# An antibody meets an integrase DNA-binding domain

The surface this antibody covers is a spread of beta strands, bordered by loops and a stretch of helix, where lysines and arginines mix with acidic and hydrophobic side chains. It belongs to an integrase DNA-binding domain-containing protein from Sphingobium.

The target sequence, possibly one domain of that protein: MPLKELEVRYATKRSKDYKLADGQGLYLLVRPTGSRLWRMKYRFDGEEKLLSFGRYPEVTLAQARLRRAEAKLALARGEDPGPKAAAPIVSFEVAAQA

The starting antibody Fv: VH: QVQLVQSGAEVKKPGASVKVSCKASGYTFKDYNMHWVRQAPGQGLEWMGWISMSNGKTNYAQKVQGRVTMTADTSTSTAYMDLRSLRSDDTAVYYCARLPTTDEVYVWGQGTTVTVSS VL: DIVMTQTPLSLSVTPGQPASISCKSSQSLSYLFGFAFLYWYLQKPGQPPQLLIYETSFRESGVPDRFSGSGSGTDFTLKISRVEAEDVGIYYCMQSLKSSYTFGQGTKVEIK

Here is the predicted structure of the unmutated complex.
């Protein structure tokens, strides 16, 4: 089930890490410190890999979903979205739309 | 509990082969790559390679390329590392590990000592 | 492969004093949004390595706050603000940016 904004906003820390999944590899990692980090699990050429999209609330749910979509487009083109030379998912307009 | 349990210590002569097993439990074995890392006596950690459970792809460190084969049996949740043409400098503790690439539980096996002596 | 170079290789510290370990990579470990996939492990005698720090600066669950990681690009640092007896062991940095993973050579930390 996709996340709702209220679930993200009120995700409070616990004694251990936990995850709130949004689907298609995107999740919010909630740290015991209270940090909430956007992550995307993906596979490229058989290897399981991880993208970090930044911290909530600086990166909103909507922005995290846009970053997931850009990563999935790179994967569809046969490109690894992880390296700095990957597809231009760091759009200035997307990052500014918080 | 997520756990990796390895086969027992081996003593081999130069030129022989060794096959180390790593039985996984407590997680969905096929969803994660398995890594192998070795440590010679008094030396640092040396990554040897990984195997993907999803498609069987492997990636080996250059130093062992051509001498190592990593395989897995998903029906028994067991990964294997076969190192051939052993040399004395292959003497090490060999670990299987899930490395922290997905923010999920990482885990290392207990290690398997392989001694290569003439 | 990306070569990881640690300094110092050995460190002898009076209890309660700070310690600092450098890790340098042969190429940038920069990733999207400024993150770098650089990890720190502690290997205590007779044990497999245990994760301390992931992605340069994030402490793993249960790791005391006297451990901190920092750095970017090719230069990374692990700091221990006050070394305690249980901190003895060998510290390794590791990179996971490329499909071929590599460790630093290790830094042995001892108590004087």
């Amino acid at each position: 089930m996709p996340l709702k904004e209220l679930e993200v906003r009120y995700a409070t820390k616990r004694s251990k890490d936990y995850k709130l999944a949004d689907g298609q590899g995107l999740y919010l990692l909630v740290r015991p410190t209270g940090s909430r980090l956007w992550r995307m699990k993906y596979r490229f050429d058989g290897e399981e890999k991880l993208l970090s999209f930044g911290r909530y609330p600086e990166v909103t749910l909507a922005q995290a979903r846009l970053r997931r979509a850009e990563a999935k487009l790179a994967l569809a083109r046969g490109e690894d979205p992880g390296p700095k030379a990957a597809a231009p998912i760091v759009s200035f307009e997307v990052a500014a739309q918080a | 509990q997520v756990q990796l349990v390895q086969s027992g210590a081996e003593v081999k002569k130069p030129g022989a082969s060794v096959k180390v097993s790593c039985k996984a439990s407590g997680y969905t074995f096929k969803d994660y790559n398995m890594h192998w890392v070795r440590q010679a006596p008094g030396q640092g950690l040396e990554w040897m390679g990984w195997i993907s459970m999803s498609n069987g792809k492997t990636n080996y460190a250059q130093k062992v390329q051509g001498r190592v084969t990593m395989t897995a049996d998903t029906s028994t949740s067991t990964a294997y590392m076969d190192l051939r043409s052993l040399r004395s400098d292959d003497t090490a503790v060999y670990y299987c590990a899930r490395l922290p690439t997905t923010d999920e539980v990482y885990v290392w096996g207990q290690g398997t000592t392989v001694t290569v002596s003439s | 492969d990306i070569v990881m170079t640690q300094t110092p290789l050995s460190l002898s510290v009076t209890p309660g004093q700070p310690a600092s370990i450098s890790c340098k990579s042969s190429q940038s470990l920069s990733y999207l949004f400024g993150f770098a996939f650089l990890y720190w492990y502690l290997q205590k005698p007779g044990q497999p390595p245990q994760l301390l720090i992931y992605e340069t600066s994030f402490r793993e669950s249960g790791v005391p706050d006297r451990f901190s990681g920092s750095g970017s690009g090719t230069d990374f640092t692990l700091k221990i603000s006050r070394v305690e007896a249980e901190d003895v062991g060998i510290y390794y940095c590791m990179q996971s940016l490329k499909s071929s993973y590599t460790f630093g050579q290790g830094t042995k930390v001892e108590i004087k």

All structures and binding effects here are computed rather than measured, and may be mistaken. Each variant is compared with the template, the best design so far. Antibody residues carry the label VH or VL, and unlabelled residues are the target's. Numbering runs sequentially along each chain.

## CDR-L1 and CDR-H3

Is VL p.Tyr31Gly an upgrade?

Prediction: Yes, an upgrade, and it becomes the template. The starting antibody cannot be placed reliably on the target, whereas this variant can, with VL Gly31 in CDR-L1 just grazing Gly82 and Lys84. Glycine offers little contact itself, so the benefit may come from removing a bulky ring or freeing the backbone to bend.

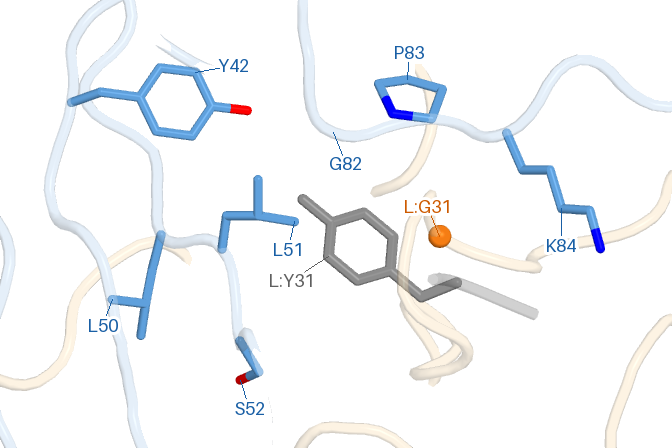
VL p.Tyr31Gly near Gly82, Pro83 and Lys84, with the old side chain gray, the new residue orange and target residues blue. The close-ups each come from a single predicted structure, whose polar contacts are dashed; the text goes by what most predictions agree on, which may be fewer bonds.

Assume VH p.Thr101Leu / VL p.Lys98Tyr is introduced. Is binding predicted to drop?

Prediction: Yes, sharply. In the template, VH Thr101 in CDR-H3 forms a backbone-to-backbone hydrogen bond with Leu50, while VL Lys98 in CDR-L3 has no lasting target contact. The variant has no reliable binding arrangement, and either mutation could be responsible.

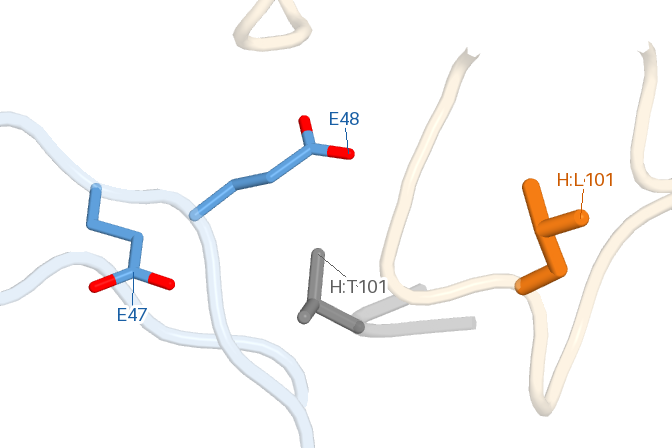
VH p.Thr101Leu near Glu47 and Glu48, overlaid on the template's pose.

How does VH p.Asp103Glu / VL p.Gly31Ile change predicted affinity?

Prediction: It probably lowers it greatly. VH Asp103 forms a salt bridge with Lys19 and a hydrogen bond to Tyr27, but the variant no longer docks convincingly. Glutamate may carry the same charge too far out, or isoleucine may crowd the space that glycine leaves.

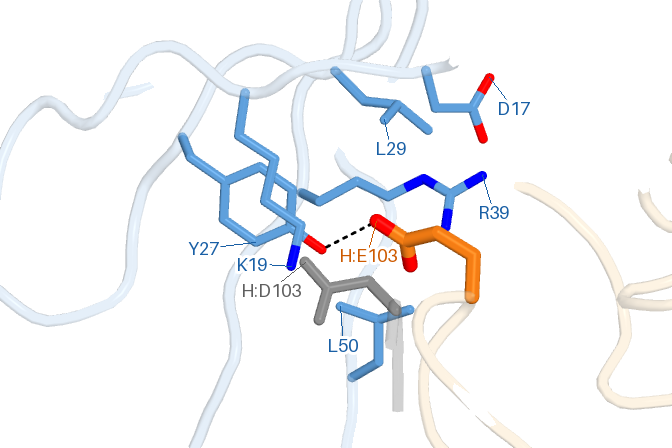
VH p.Asp103Glu beside Lys19, Tyr27 and Arg39.

## CDR-H2 and the light-chain loops

What does VH p.Ser54Met do to predicted affinity?

Prediction: Nothing meaningful, so the template stays. VH Ser54 in CDR-H2 hydrogen-bonds to Arg43, and methionine rests against that arginine instead. The two kinds of contact appear to be worth about the same here.

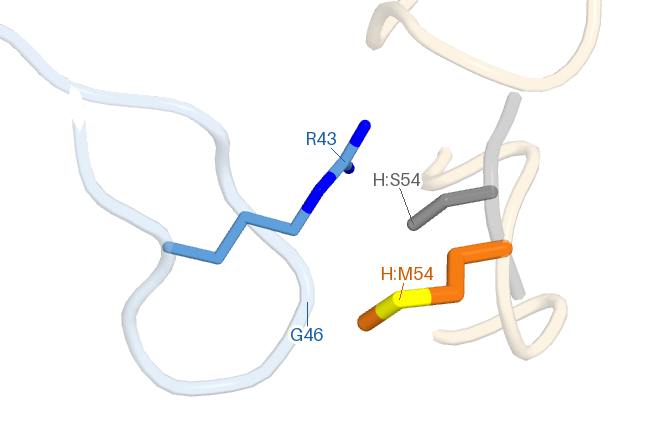
VH p.Ser54Met beside Arg43 and Gly46.

Is VL p.Ser30Arg an upgrade?

Prediction: No, more of a sidegrade, and it is not kept. VL Ser30 lies against Lys84 and shares a backbone hydrogen bond with it, whereas arginine puts a like charge nearby. VH Asp103 also loses its packing against Lys19. New contacts elsewhere, with Glu47, Lys49 and Pro81, may offset those costs.

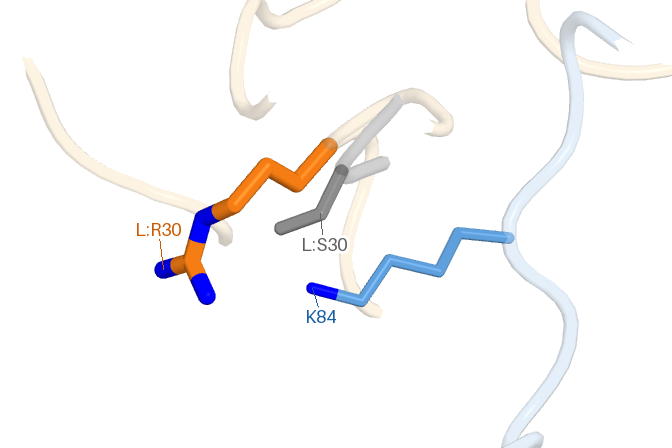
VL p.Ser30Arg next to Lys84.

Assume VL p.Glu60Gln is introduced. Is binding predicted to drop?

Prediction: No, it stays level, and the template is unchanged. VL Glu60 in CDR-L2 only brushes Arg31, and glutamine makes no persistent contact, while VL Leu97 gains a backbone hydrogen bond to Lys49. The negative charge seems to contribute little in this template.

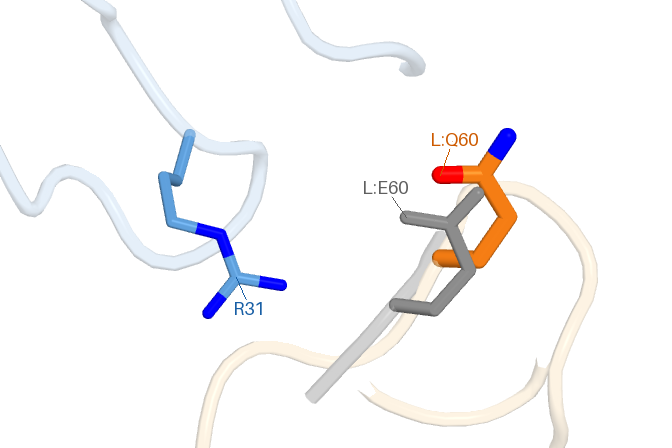
VL p.Glu60Gln near Arg31.

How does VL p.Ser30Thr / p.Phe33Pro change predicted affinity?

Prediction: It probably lowers it steeply. VL Phe33 nestles against Leu51, Phe53, Arg67 and Glu70, where strand meets helix, and VL Ser30 holds Lys84. The variant has no dependable pose. Proline removes the aromatic ring and constrains the backbone, a plausible cause, though threonine may contribute.

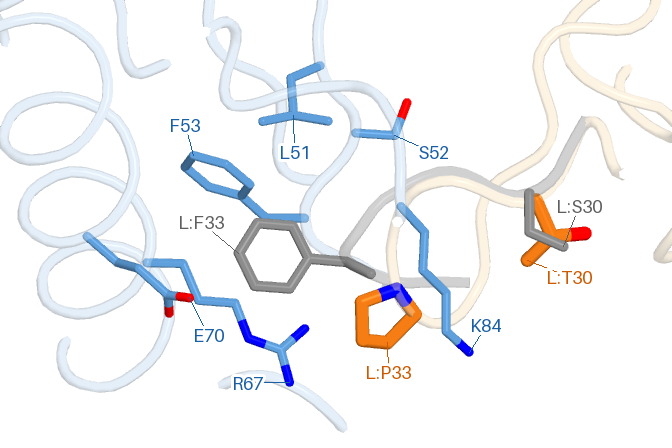
VL p.Ser30Thr / p.Phe33Pro overlaid on the template's pose, near Leu51, Phe53, Arg67, Glu70 and Lys84.

What does VL p.Gly31Thr / p.Phe33Asp do to predicted affinity?

Prediction: It lowers it severely, and the complex cannot be modelled with confidence. Aspartate would bring a negative charge to the partly hydrophobic patch beside Glu70, while threonine adds a branched side chain near Gly82 and Lys84. Either could disrupt the fit.

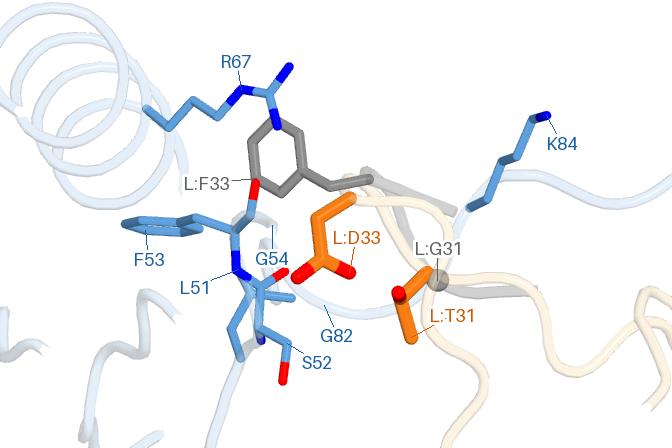
VL p.Gly31Thr / p.Phe33Asp overlaid on the template's pose, near Leu51, Phe53, Gly82 and Lys84.

## Around the target's Pro81 and Gly46 loops

Is VL p.Leu32Arg an upgrade?

Prediction: Yes, a large upgrade, and it becomes the template. VL Leu32 in CDR-L1 touches Glu70 and shares a backbone hydrogen bond with Gly82. Arginine keeps both contacts, lies against Pro81 and hydrogen-bonds to the backbones of Asp80 and Pro81. Its long side chain, tipped with hydrogen-bond donors, seems well suited to this loop's carbonyl oxygens.

CDR-H3 contacts shift too. VH Glu104 gains Tyr27 and Leu29, while VH Asp103 gives up its hydrogen bond to Tyr27 and its packing against Lys19.

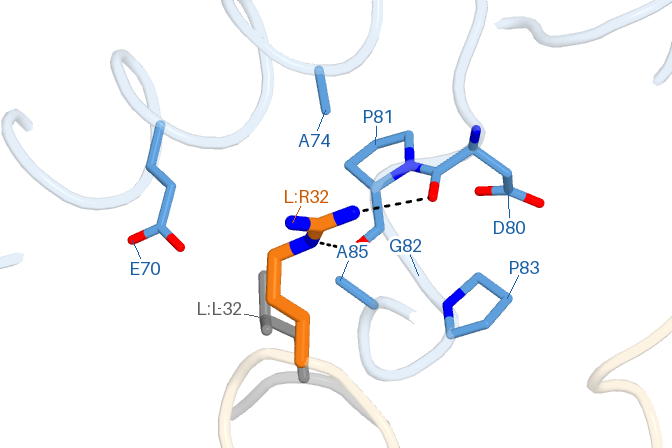
VL p.Leu32Arg beside Glu70, Asp80, Pro81 and Gly82.

Assume VL p.Phe37Leu is introduced. Is binding predicted to drop?

Prediction: Yes, by a lot. VL Phe37 in CDR-L1 sits against Gly82, whereas leucine only skims Leu50. The VH Trp50 contact with Gly46 and the VH Thr101 backbone bond to Leu50 also disappear, suggesting that the ring helps seat both chains.

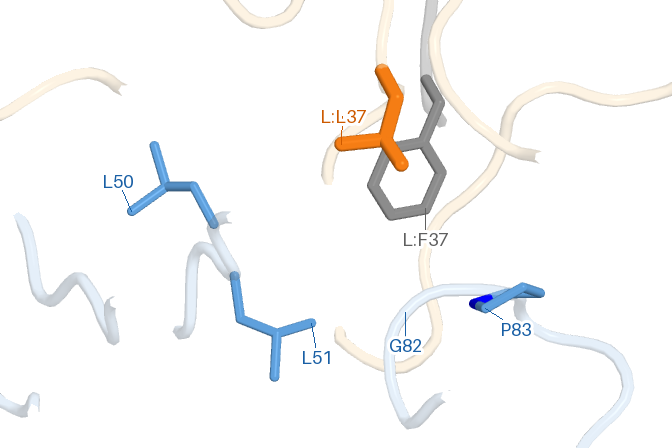
VL p.Phe37Leu near Leu50 and Gly82.

How does VH p.Ser52Lys / VL p.Leu97Val change predicted affinity?

Prediction: It probably lowers it. Lysine preserves the hydrogen bond from VH Ser52 to the Gly46 backbone but brings positive charge close to Arg43. Its CDR-H2 neighbours lose contacts with Arg43, Asp45 and Gly46. Valine in CDR-L3 still touches Pro83, as leucine does, so repulsion is the likelier explanation, though neither mutation is tested alone.

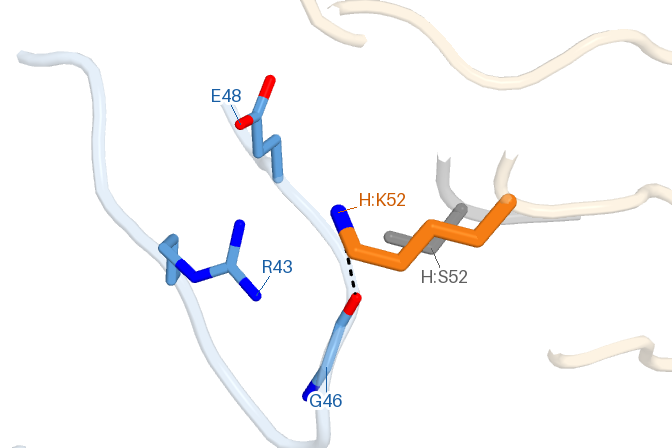
VH p.Ser52Lys beside Arg43 and Gly46.

## The light chain across strands and loops

What does VL p.Tyr54Leu / p.Leu97Ile do to predicted affinity?

Prediction: It raises it, and both mutations join the template. The framework residue VL Tyr54 hydrogen-bonds to Arg31 and leans on Arg31 and Arg39, while leucine scarcely reaches Arg39. VL Ile97 retains the Pro83 contact. Elsewhere, VH Asn33 gains a hydrogen bond to the Glu48 backbone, and VL Tyr101 loses its packing against Glu47. These contacts do not clearly explain the gain, and neither mutation can take sole credit.

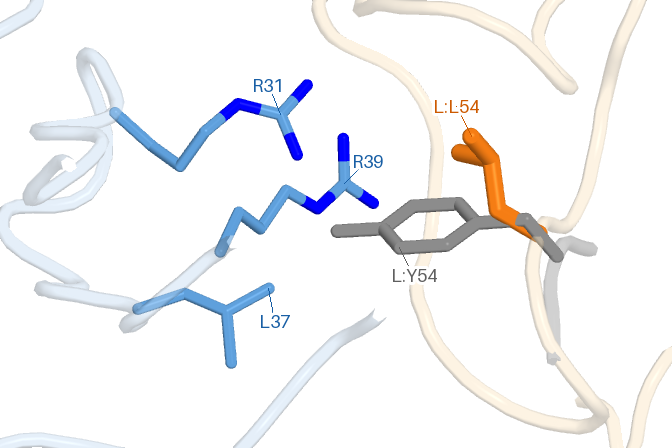
VL p.Tyr54Leu near Arg31, Leu37 and Arg39.

Is VL p.Arg32Leu / p.Ile97Asn an upgrade?

Prediction: No, a major downgrade, with no trustworthy pose. Leucine cannot make the side-chain hydrogen bonds of VL Arg32 to Asp80 and Pro81, and polar asparagine replaces a hydrophobic partner for Pro83. Both losses may matter.

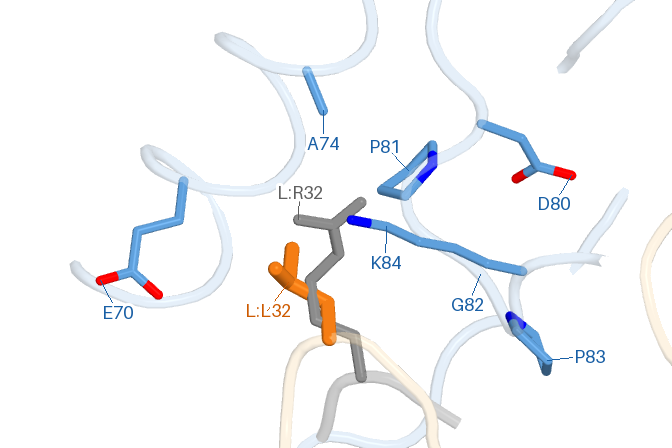
VL p.Arg32Leu near Glu70, Asp80, Pro81 and Pro83.

Assume VL p.Ser61Tyr is introduced. Is binding predicted to drop?

Prediction: No, it stays about level, and the template keeps serine. VL Ser61 in CDR-L2 hydrogen-bonds to Asp17 and Arg31, while tyrosine settles against Pro32. The VL Glu55 salt bridge to Arg39 and the VL Ser99 hydrogen bond to Glu47 also go. Aromatic rings pair well with proline, which may compensate.

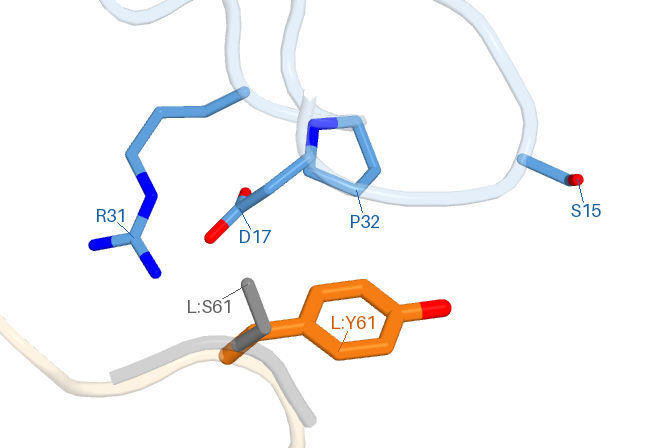
VL p.Ser61Tyr beside Asp17, Arg31 and Pro32.

How does VL p.Arg32Leu alone change predicted affinity?

Prediction: It probably lowers it greatly. Leucine retains only the backbone bond to Gly82, losing arginine's contacts with Glu70, Asp80 and Pro81. VH Glu104 also stops packing against Tyr27 and Leu29. Removing this arginine is therefore enough for a large predicted loss, even with VL Ile97 in place.

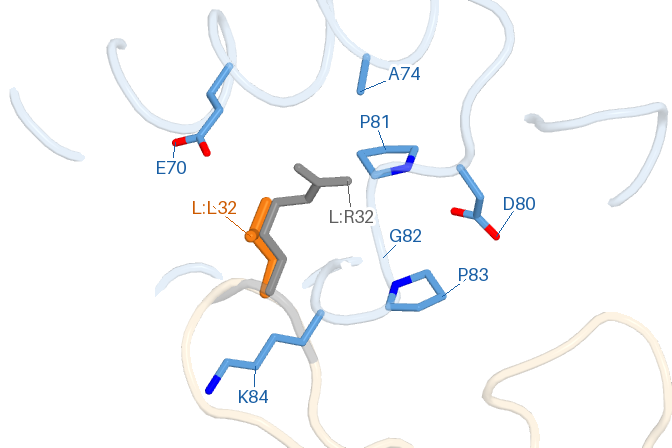
VL p.Arg32Leu beside Glu70, Asp80, Pro81 and Gly82.

What does VL p.Arg32Trp do to predicted affinity?

Prediction: It lowers it. Tryptophan preserves the packing against Glu70 and Pro81 and the backbone bond to Gly82, but not the hydrogen bonds to Asp80 and Pro81. VH Glu104 loses its hold on Tyr27 and Leu29. Bulk appears to supply only part of what arginine offers.

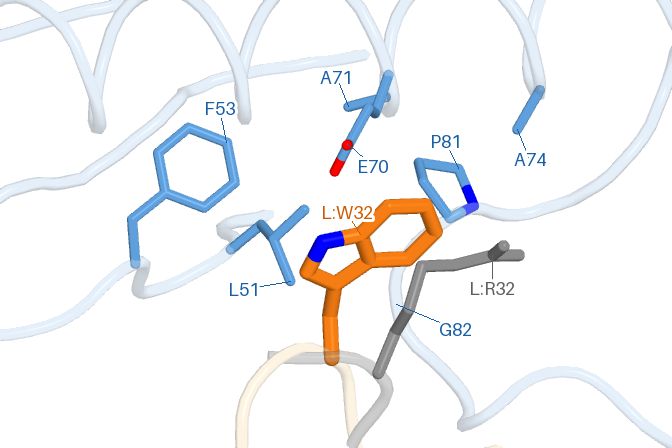
VL p.Arg32Trp near Glu70, Pro81 and Gly82.

## CDR-H3 at Lys19 and Arg39

Is VH p.Glu104Lys an upgrade?

Prediction: No, a downgrade. VH Glu104 forms salt bridges with Lys19 and Arg39, hydrogen-bonds to Tyr27 and rests against Tyr27 and Leu29. Lysine finds no stable contact, probably because this basic patch repels it. VL Glu60 and VL Ser61 also lose their bonds to Arg31.

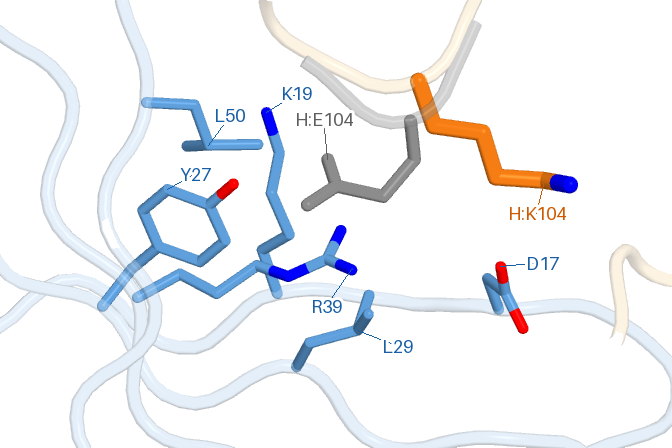
VH p.Glu104Lys beside Lys19, Tyr27, Leu29 and Arg39.

## The whole interface

The best design carries VL p.Tyr31Gly / p.Leu32Arg / p.Tyr54Leu / p.Leu97Ile, with VH unchanged. It is predicted to bind far better than the starting antibody, and its interface is modelled with confidence.

Its sequence: VH: QVQLVQSGAEVKKPGASVKVSCKASGYTFKDYNMHWVRQAPGQGLEWMGWISMSNGKTNYAQKVQGRVTMTADTSTSTAYMDLRSLRSDDTAVYYCARLPTTDEVYVWGQGTTVTVSS VL: DIVMTQTPLSLSVTPGQPASISCKSSQSLSGRFGFAFLYWYLQKPGQPPQLLILETSFRESGVPDRFSGSGSGTDFTLKISRVEAEDVGIYYCMQSIKSSYTFGQGTKVEIK

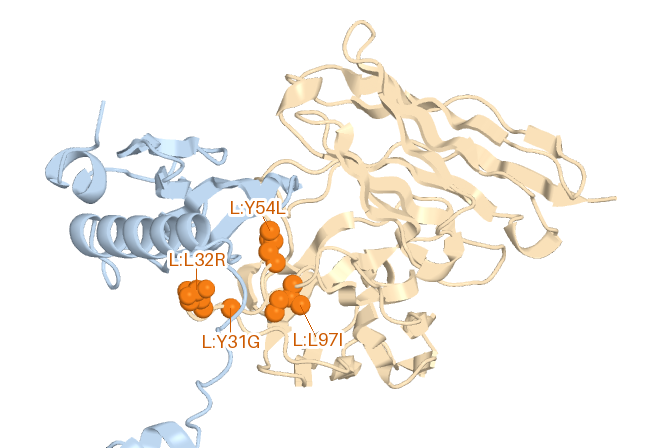
The final complex, with the target pale blue, the antibody pale orange and side chains that differ from the start as orange spheres.

The predictions favor a CDR-L1 that follows the target loop from Asp80 to Lys84. That means a backbone bond from VL Ser30, a minimal residue at VL Gly31 and, most clearly, VL Arg32 donating hydrogen bonds to the target's backbone. They also favor aromatic rings at VL Phe37 against Gly82 and, judging from paired mutations, at VL Phe33 between strand and helix. Aliphatic VL Leu54 and VL Ile97 are supported as a pair.

On the heavy chain, the favored design has acidic VH Asp103 and VH Glu104 facing the basic patch of Lys19 and Arg39, VH Thr101 pairing with the Leu50 backbone, and small, polar VH Ser52 by Gly46. There is some latitude at VH Ser54 and at VL Ser30, VL Glu60 and VL Ser61. The predictions argue against giving up VL Arg32, removing those CDR-L1 rings, crowding VL position 31, and putting positive charge at VH position 104 or, less certainly, VH position 52.